Researcher: The target is a Eubacteriales protein annotated "Prokaryotic membrane lipoprotein lipid attachment site profile".

Its sequence: MSCPNCKCNKSKISNDEYEELKEYFKDEIQDYKIVDYIKDNGNHSSYVEVELEDYIVEIEDIDTDNLNLDKVIDALIRNSVK

The starting antibody Fv: VH: EVQLVQSGPELKKPGASVKVSCKASGYTKTGSFLNWVRQAPGQGLEWMGWIFTGVGVTTYADDFKGRFVFSLDTSVSTAYLQISSLKAEDTAVYYCERDGSEDNWGQGTLVTVSS VL: DIQVTQSPSSLSASVGDRVTITCITSTDIRRSMNWYQQKPGKVPKLLISGKLTLQPGVPSRFSGSGSGTDFTLTISSLQPEDVATYYCLQFRLSDRTFGQGTKVEIK

Structure prediction before any mutation:
Amino acid sequence: MSCPNCKCNKSKISNDEYEELKEYFKDEIQDYKIVDYIKDNGNHSSYVEVELEDYIVEIEDIDTDNLNLDKVIDALIRNSVK
Amino acid sequence: EVQLVQSGPELKKPGASVKVSCKASGYTKTGSFLNWVRQAPGQGLEWMGWIFTGVGVTTYADDFKGRFVFSLDTSVSTAYLQISSLKAEDTAVYYCERDGSEDNWGQGTLVTVSS
Amino acid sequence: DIQVTQSPSSLSASVGDRVTITCITSTDIRRSMNWYQQKPGKVPKLLISGKLTLQPGVPSRFSGSGSGTDFTLTISSLQPEDVATYYCLQFRLSDRTFGQGTKVEIK
Repeated sequence: MSCPNCKCNKSKISNDEYEELKEYFKDEIQDYKIVDYIKDNGNHSSYVEVELEDYIVEIEDIDTDNLNLDKVIDALIRNSVK
Repeated sequence: EVQLVQSGPELKKPGASVKVSCKASGYTKTGSFLNWVRQAPGQGLEWMGWIFTGVGVTTYADDFKGRFVFSLDTSVSTAYLQISSLKAEDTAVYYCERDGSEDNWGQGTLVTVSS
Repeated sequence: DIQVTQSPSSLSASVGDRVTITCITSTDIRRSMNWYQQKPGKVPKLLISGKLTLQPGVPSRFSGSGSGTDFTLTISSLQPEDVATYYCLQFRLSDRTFGQGTKVEIK
């Protein structure tokens, strides 16, 4: 039996795998915050700074409107597994 | 303190396969990202990808998609790197490393591919 | 697909000299840069993690600077035990890329 997601050139994980990663990141995340900055071209932008147990990760491609823990976790998972 | 202990050196011919093991010892963790890193003789470090040891989800660097397969046997807390269709250019030391800031590297496994 | 260019590839300096190693990335990685030391015959050791955080037990003569695309590791006063190859590692999101390394020797 082949992995359906592997054959489609799409990096998808099963619901069970997603839930294990979600629990991992719930334990690892100490805090998160939105950081606003000005790009070299003068435009405003933002990213999310996530404090994990041992280091800090910065997420740029995340919608910061109504940011919550579930959105942060989802972004960490998407960026850890392609 | 967790130690990563890797399998011993391997001498292989081109076209063969090899399976390098990386066993975690010291204490049990639920899961973590385990990196695989290659260093050819006299060369720099190359990140090969990682595997999440909880459930075996993998990410491979572009140059390592294909002949390189990461896997797990969670019953013995061991991760594996399998390399198929070995080439001379695969001669290198292969490291496993637990992602994070704790200096958690395996001792390295030398794989030599010689015709 | 982030490229990392590390320079110089090697250098030779006297004890007490200030040593500077540079990594330049092809895209803005903010502060997602680690620095590693690998002494001959040893496994790599993390010196400085992202946000220029000096790891426990690493001498204060080591420091990191930079953000965005230009990053520098500085050894303020080179010591004999600092003979090693140094690597930067960008870790923006799911990609990891090592610099090619800088071999540091004592004259």

Modeller: Every structure and every change in binding described here is predicted, not measured.

Researcher: Numbering each chain sequentially, the first round is heavy p.Phe33Met, in CDR-H1. The phenylalanine rests against target Leu21, Tyr24, Phe25 and Ser80. Does this replacement make the binder stickier?

Modeller: No, it is predicted to be less sticky. Its placement is uncertain, but a flexible methionine probably covers this largely hydrophobic, helical patch less well than a flat ring.

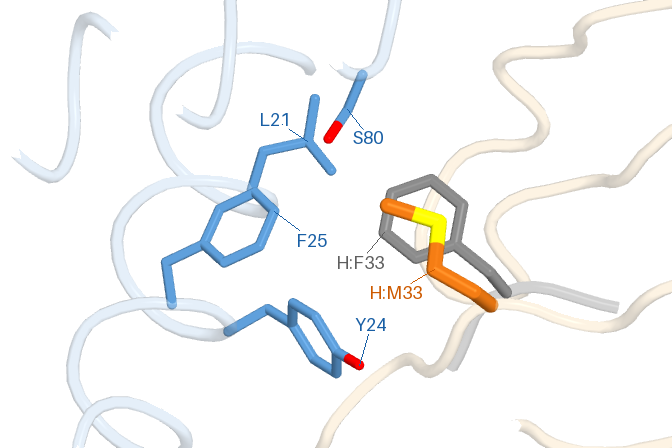
Heavy p.Phe33Met, with the old side chain gray, the new one orange, and target Leu21, Tyr24, Phe25 and Ser80 blue. Here and below, any dashes link polar atoms that lie close in one sampled model; the text goes by what most predictions agree on, which may be fewer bonds.

Researcher: Next door, heavy Ser32 only grazes target Tyr24. Is binding lower or higher after heavy p.Ser32Gly?

Modeller: Neither; predicted binding is essentially the same, so serine stays. Glycine also grazes Tyr24, suggesting that the hydroxyl contributes little.

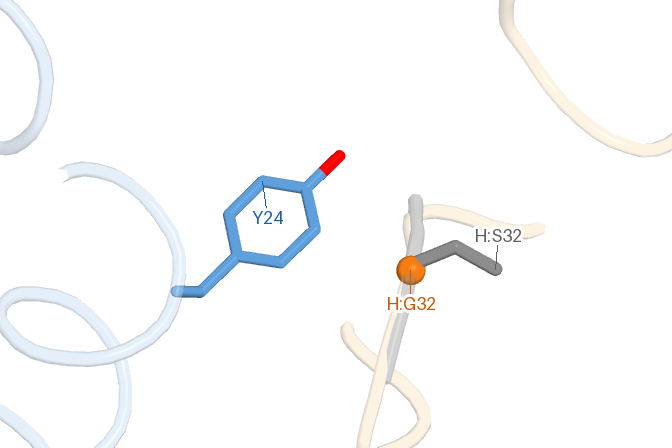
Heavy p.Ser32Gly with target Tyr24.

Researcher: Heavy Trp50, in CDR-H2, lies against target Ser80 and hydrogen-bonds to its backbone. Is heavy p.Trp50His a help, a hindrance or neither?

Modeller: Neither, really, as modelled, and tryptophan stays. Histidine might offer a similar ring NH donor, but no reliable pose backs that up.

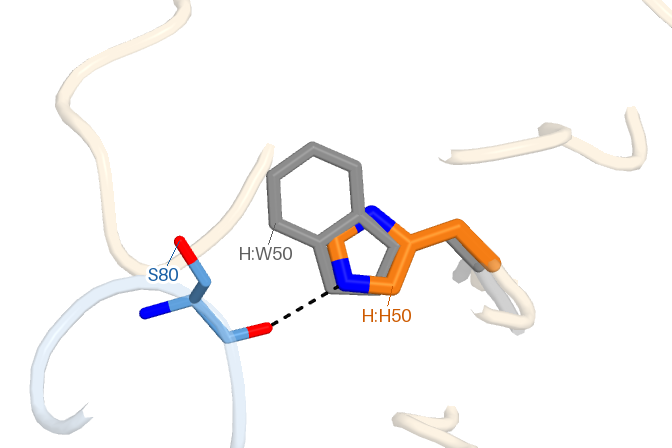
Heavy p.Trp50His with target Ser80.

Researcher: Heavy p.Phe33Leu replaces the ring lying on target Leu21, Tyr24, Phe25 and Ser80. Can this variant out-bind the working design?

Modeller: No, it is predicted to fall short. Its contacts are unresolved, but since leucine is also hydrophobic, that property alone seems insufficient here.

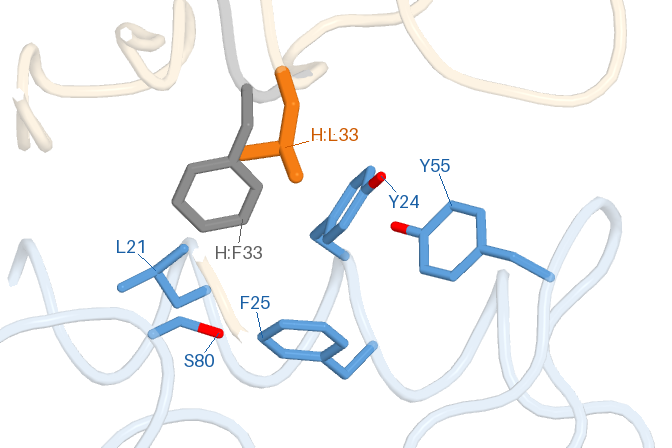
Heavy p.Phe33Leu with target Leu21, Tyr24, Phe25, Tyr55 and Ser80.

Researcher: Heavy Val57, in CDR-H2, nestles against target Ile13, Glu17 and Val81. Does heavy p.Val57Phe make the binder stickier?

Modeller: No, less sticky in the prediction, with no dependable pose. The ring may be too bulky for a space that suits valine.

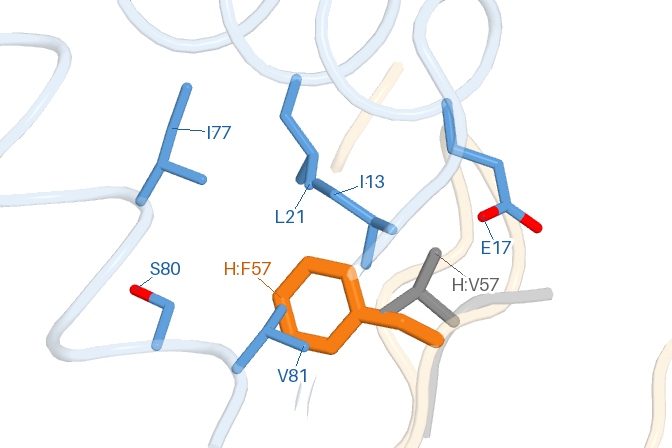
Heavy p.Val57Phe laid onto the earlier design's pose, with target residues including Ile13, Glu17 and Val81.

Researcher: Light Ser94, in CDR-L3, hydrogen-bonds to target Lys82 and the Asn79 backbone, and touches Ser80 and Lys82. Is binding lower or higher after light p.Ser94Asp?

Modeller: Predicted binding is lower, and the new geometry is unclear. Despite the nearby lysine, a carboxylate may sit poorly beside backbone carbonyls, since it cannot donate a hydrogen bond as a hydroxyl can.

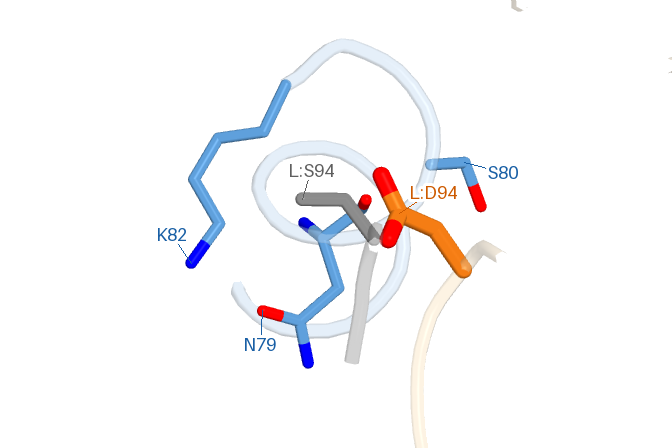
Light p.Ser94Asp with target Asn79, Ser80 and Lys82.

Researcher: What is your verdict on heavy p.Phe33Ser, at the contact with target Leu21, Tyr24, Phe25 and Ser80: help, hindrance or neither?

Modeller: A predicted hindrance. No clear arrangement emerges, but small, polar serine presumably leaves the hydrophobic patch uncovered.

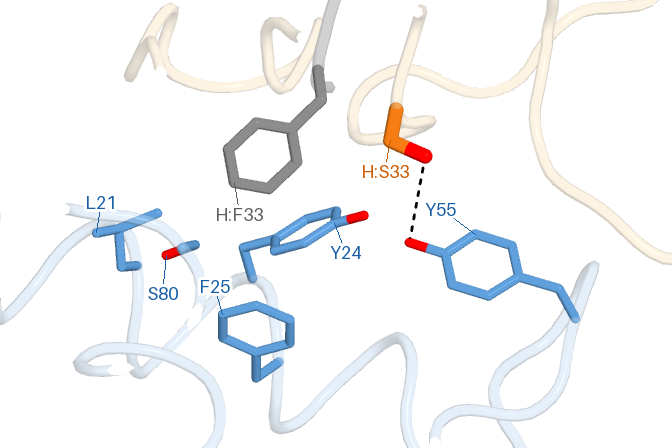
Heavy p.Phe33Ser with target Leu21, Tyr24, Phe25, Tyr55 and Ser80.

Researcher: Heavy Gly31, in CDR-H1, just brushes target Tyr24. Can heavy p.Gly31Ile out-bind the working design?

Modeller: No, its computed binding falls short, and its pose is uncertain. The contacts don't explain this; perhaps the loop needs glycine's small size or backbone freedom.

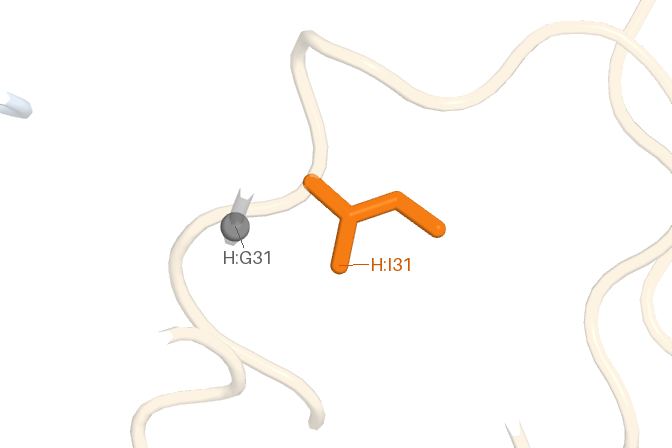
Heavy p.Gly31Ile laid onto the earlier design's pose, with no target residue close enough to draw.

Researcher: Heavy p.Phe33Arg puts a positive charge where the ring meets target Leu21, Tyr24, Phe25 and Ser80. Is the binder stickier?

Modeller: No, it is expected to be less sticky, so the working design is still the starting one. Arginine cannot be placed reliably. Although the target is acidic overall, this patch probably offers its charge no partner.

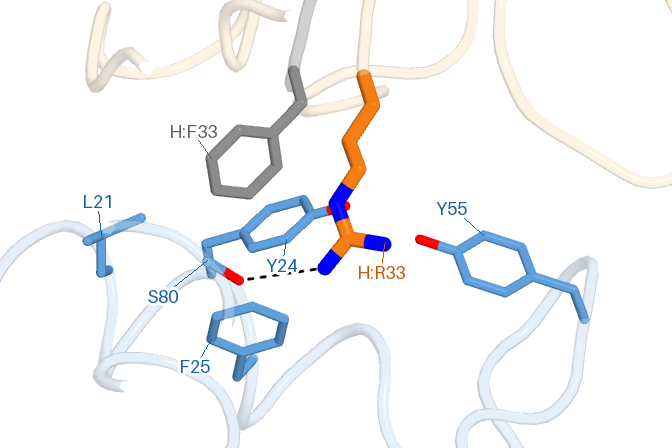
Heavy p.Phe33Arg with target Leu21, Tyr24, Phe25, Tyr55 and Ser80.

Researcher: Light Phe91, in CDR-L3, makes only glancing contact with target Tyr55 and Ile56. Is binding lower or higher after light p.Phe91Met?

Modeller: Higher, by prediction, and the replacement joins the working design. Methionine settles against Tyr55. Hydrogen bonds appear from the heavy Gly100 backbone to target Asp54, and from light Ser32 and Lys51 to the backbones of target Ile56 and Leu52, respectively.

Meanwhile, heavy Trp50 loses its bond to target Ser80, heavy Val57 leaves target Val81, and light Ser94 loses its backbone-to-backbone bond with target Asn79. The flexible side chain may let the binder sit closer around Tyr55, outweighing those losses.

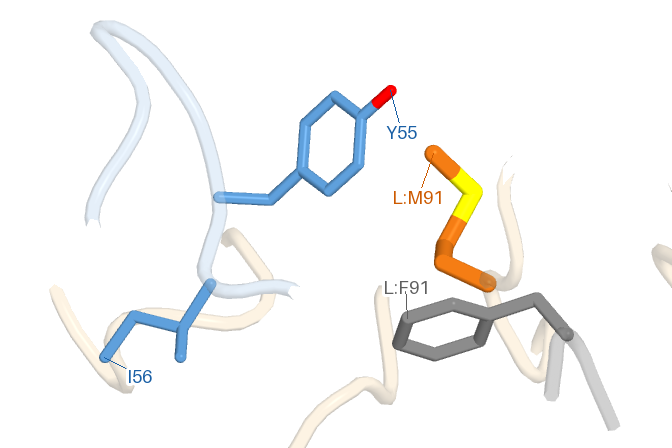
Light p.Phe91Met with target Tyr55 and Ile56.

Researcher: Heavy Gly31 still scarcely reaches target Tyr24. Is heavy p.Gly31Trp a help, a hindrance or neither?

Modeller: A large hindrance to predicted binding, with no trustworthy pose. As with isoleucine, added bulk may crowd or distort the loop.

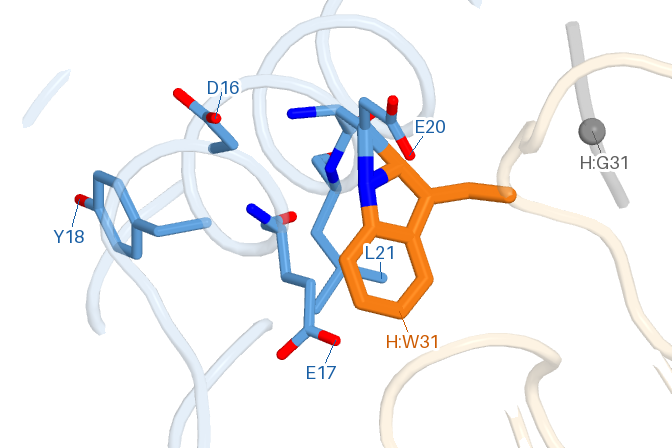
Heavy p.Gly31Trp with target Asp16, Glu17, Tyr18, Glu20 and Leu21.

Researcher: Light Leu93, in CDR-L3, now sits among target Phe25, Tyr55, Val57, Leu76 and Asn79. Can light p.Leu93Ala out-bind the working design?

Modeller: No, it falls short in the prediction. Alanine keeps no consistent target contact, and light Ser94 loses its packing and backbone hydrogen bond with target Lys82. Heavy Phe33 and Trp50 regain contacts with target Ser80, and heavy Val57 with target Val81, but these apparently cannot replace leucine's reach into a hydrophobic cluster.

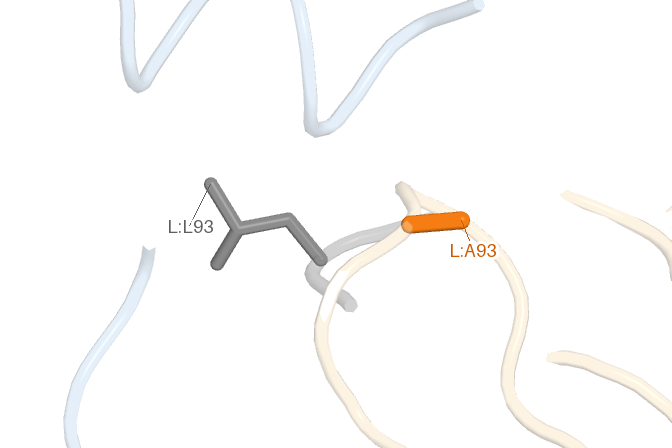
Light p.Leu93Ala, with the old binder laid onto the new pose and no target residue close enough to draw.

Researcher: In the working design, heavy Phe33 touches target Leu21, Tyr24 and Phe25. Does heavy p.Phe33His make the binder stickier?

Modeller: No, far less sticky as modelled, and its contacts are uncertain. Histidine is aromatic but smaller and more polar. Together, the replacements here suggest that the patch needs both ring shape and hydrophobicity.

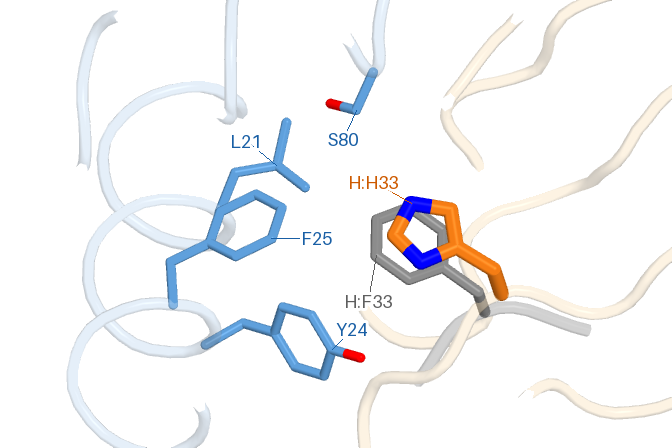
Heavy p.Phe33His with target Leu21, Tyr24, Phe25 and Ser80.

Researcher: Heavy Ser32 still skims target Tyr24. Is binding lower or higher after heavy p.Ser32His?

Modeller: Computed binding is higher, so the working design takes histidine too. It also only skims Tyr24. Elsewhere, heavy Phe33 regains target Ser80, heavy Trp50 bonds to that residue's backbone again, and heavy Val57 returns to target Val81, while light Leu93 loses target Phe25.

Histidine's own contact doesn't explain the gain. Since glycine makes little difference here, the larger side chain may act indirectly, by adjusting the loop.

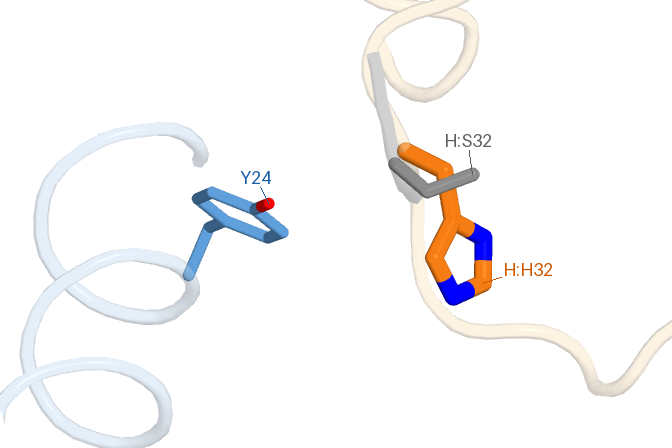
Heavy p.Ser32His with target Tyr24.

Researcher: Light Ile29, in CDR-L1, hardly contacts target Glu58. What is your verdict on light p.Ile29Lys: help, hindrance or neither?

Modeller: A large predicted help, and it is kept. Lysine lies against target Glu60 and forms a salt bridge with it. Heavy Thr59 and light Arg92 gain hydrogen bonds to the backbones of target Lys82 and Glu58, respectively, and light Ser32 meets target Tyr55.

Heavy Asp99 loses its bond to target Tyr55, and light Arg30 its bond and packing with target Tyr47. The likely benefit is a long, positive side chain reaching an acidic edge that isoleucine cannot pair with.

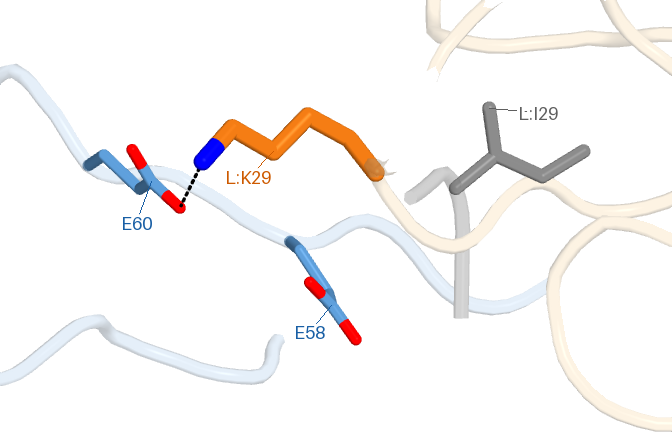
Light p.Ile29Lys with target Glu58 and Glu60.

Researcher: Which design is best overall?

Modeller: The one combining light p.Phe91Met, heavy p.Ser32His and light p.Ile29Lys. It is predicted to bind far better than the start, with a confidently modelled interface.

Its sequence: VH: EVQLVQSGPELKKPGASVKVSCKASGYTKTGHFLNWVRQAPGQGLEWMGWIFTGVGVTTYADDFKGRFVFSLDTSVSTAYLQISSLKAEDTAVYYCERDGSEDNWGQGTLVTVSS VL: DIQVTQSPSSLSASVGDRVTITCITSTDKRRSMNWYQQKPGKVPKLLISGKLTLQPGVPSRFSGSGSGTDFTLTISSLQPEDVATYYCLQMRLSDRTFGQGTKVEIK

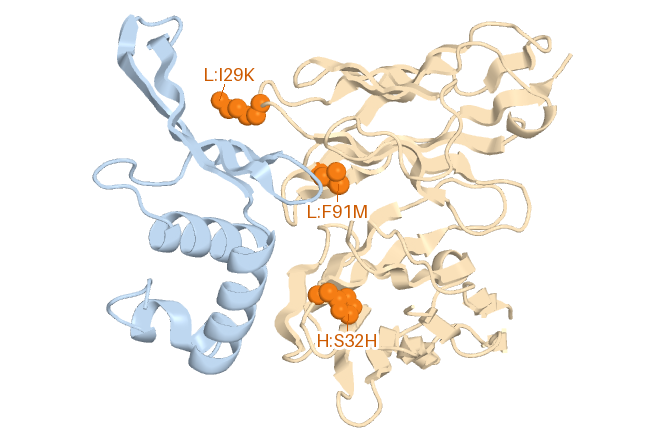
The whole final complex, target pale blue and binder pale orange, with side chains that differ from the start as orange spheres.

Researcher: What does this target want from a binder?

Modeller: The predictions favor nonpolar aromatic rings against target Leu21 and Tyr24, supplied by heavy Phe33 and the untested heavy Phe52, with compact heavy Val57 nearby. On the light chain, they favor flexible Met91 against target Tyr55, Leu93 in the hydrophobic cluster, small, neutral Ser94 at the target Asn79 backbone, and positive Lys29 beside target Glu60. Histidine is favored at heavy position 32, perhaps indirectly, and tolerated at heavy position 50.

They argue against giving up heavy Phe33, adding bulk at heavy Gly31 or Val57, trimming light Leu93, or putting a negative charge at light position 94.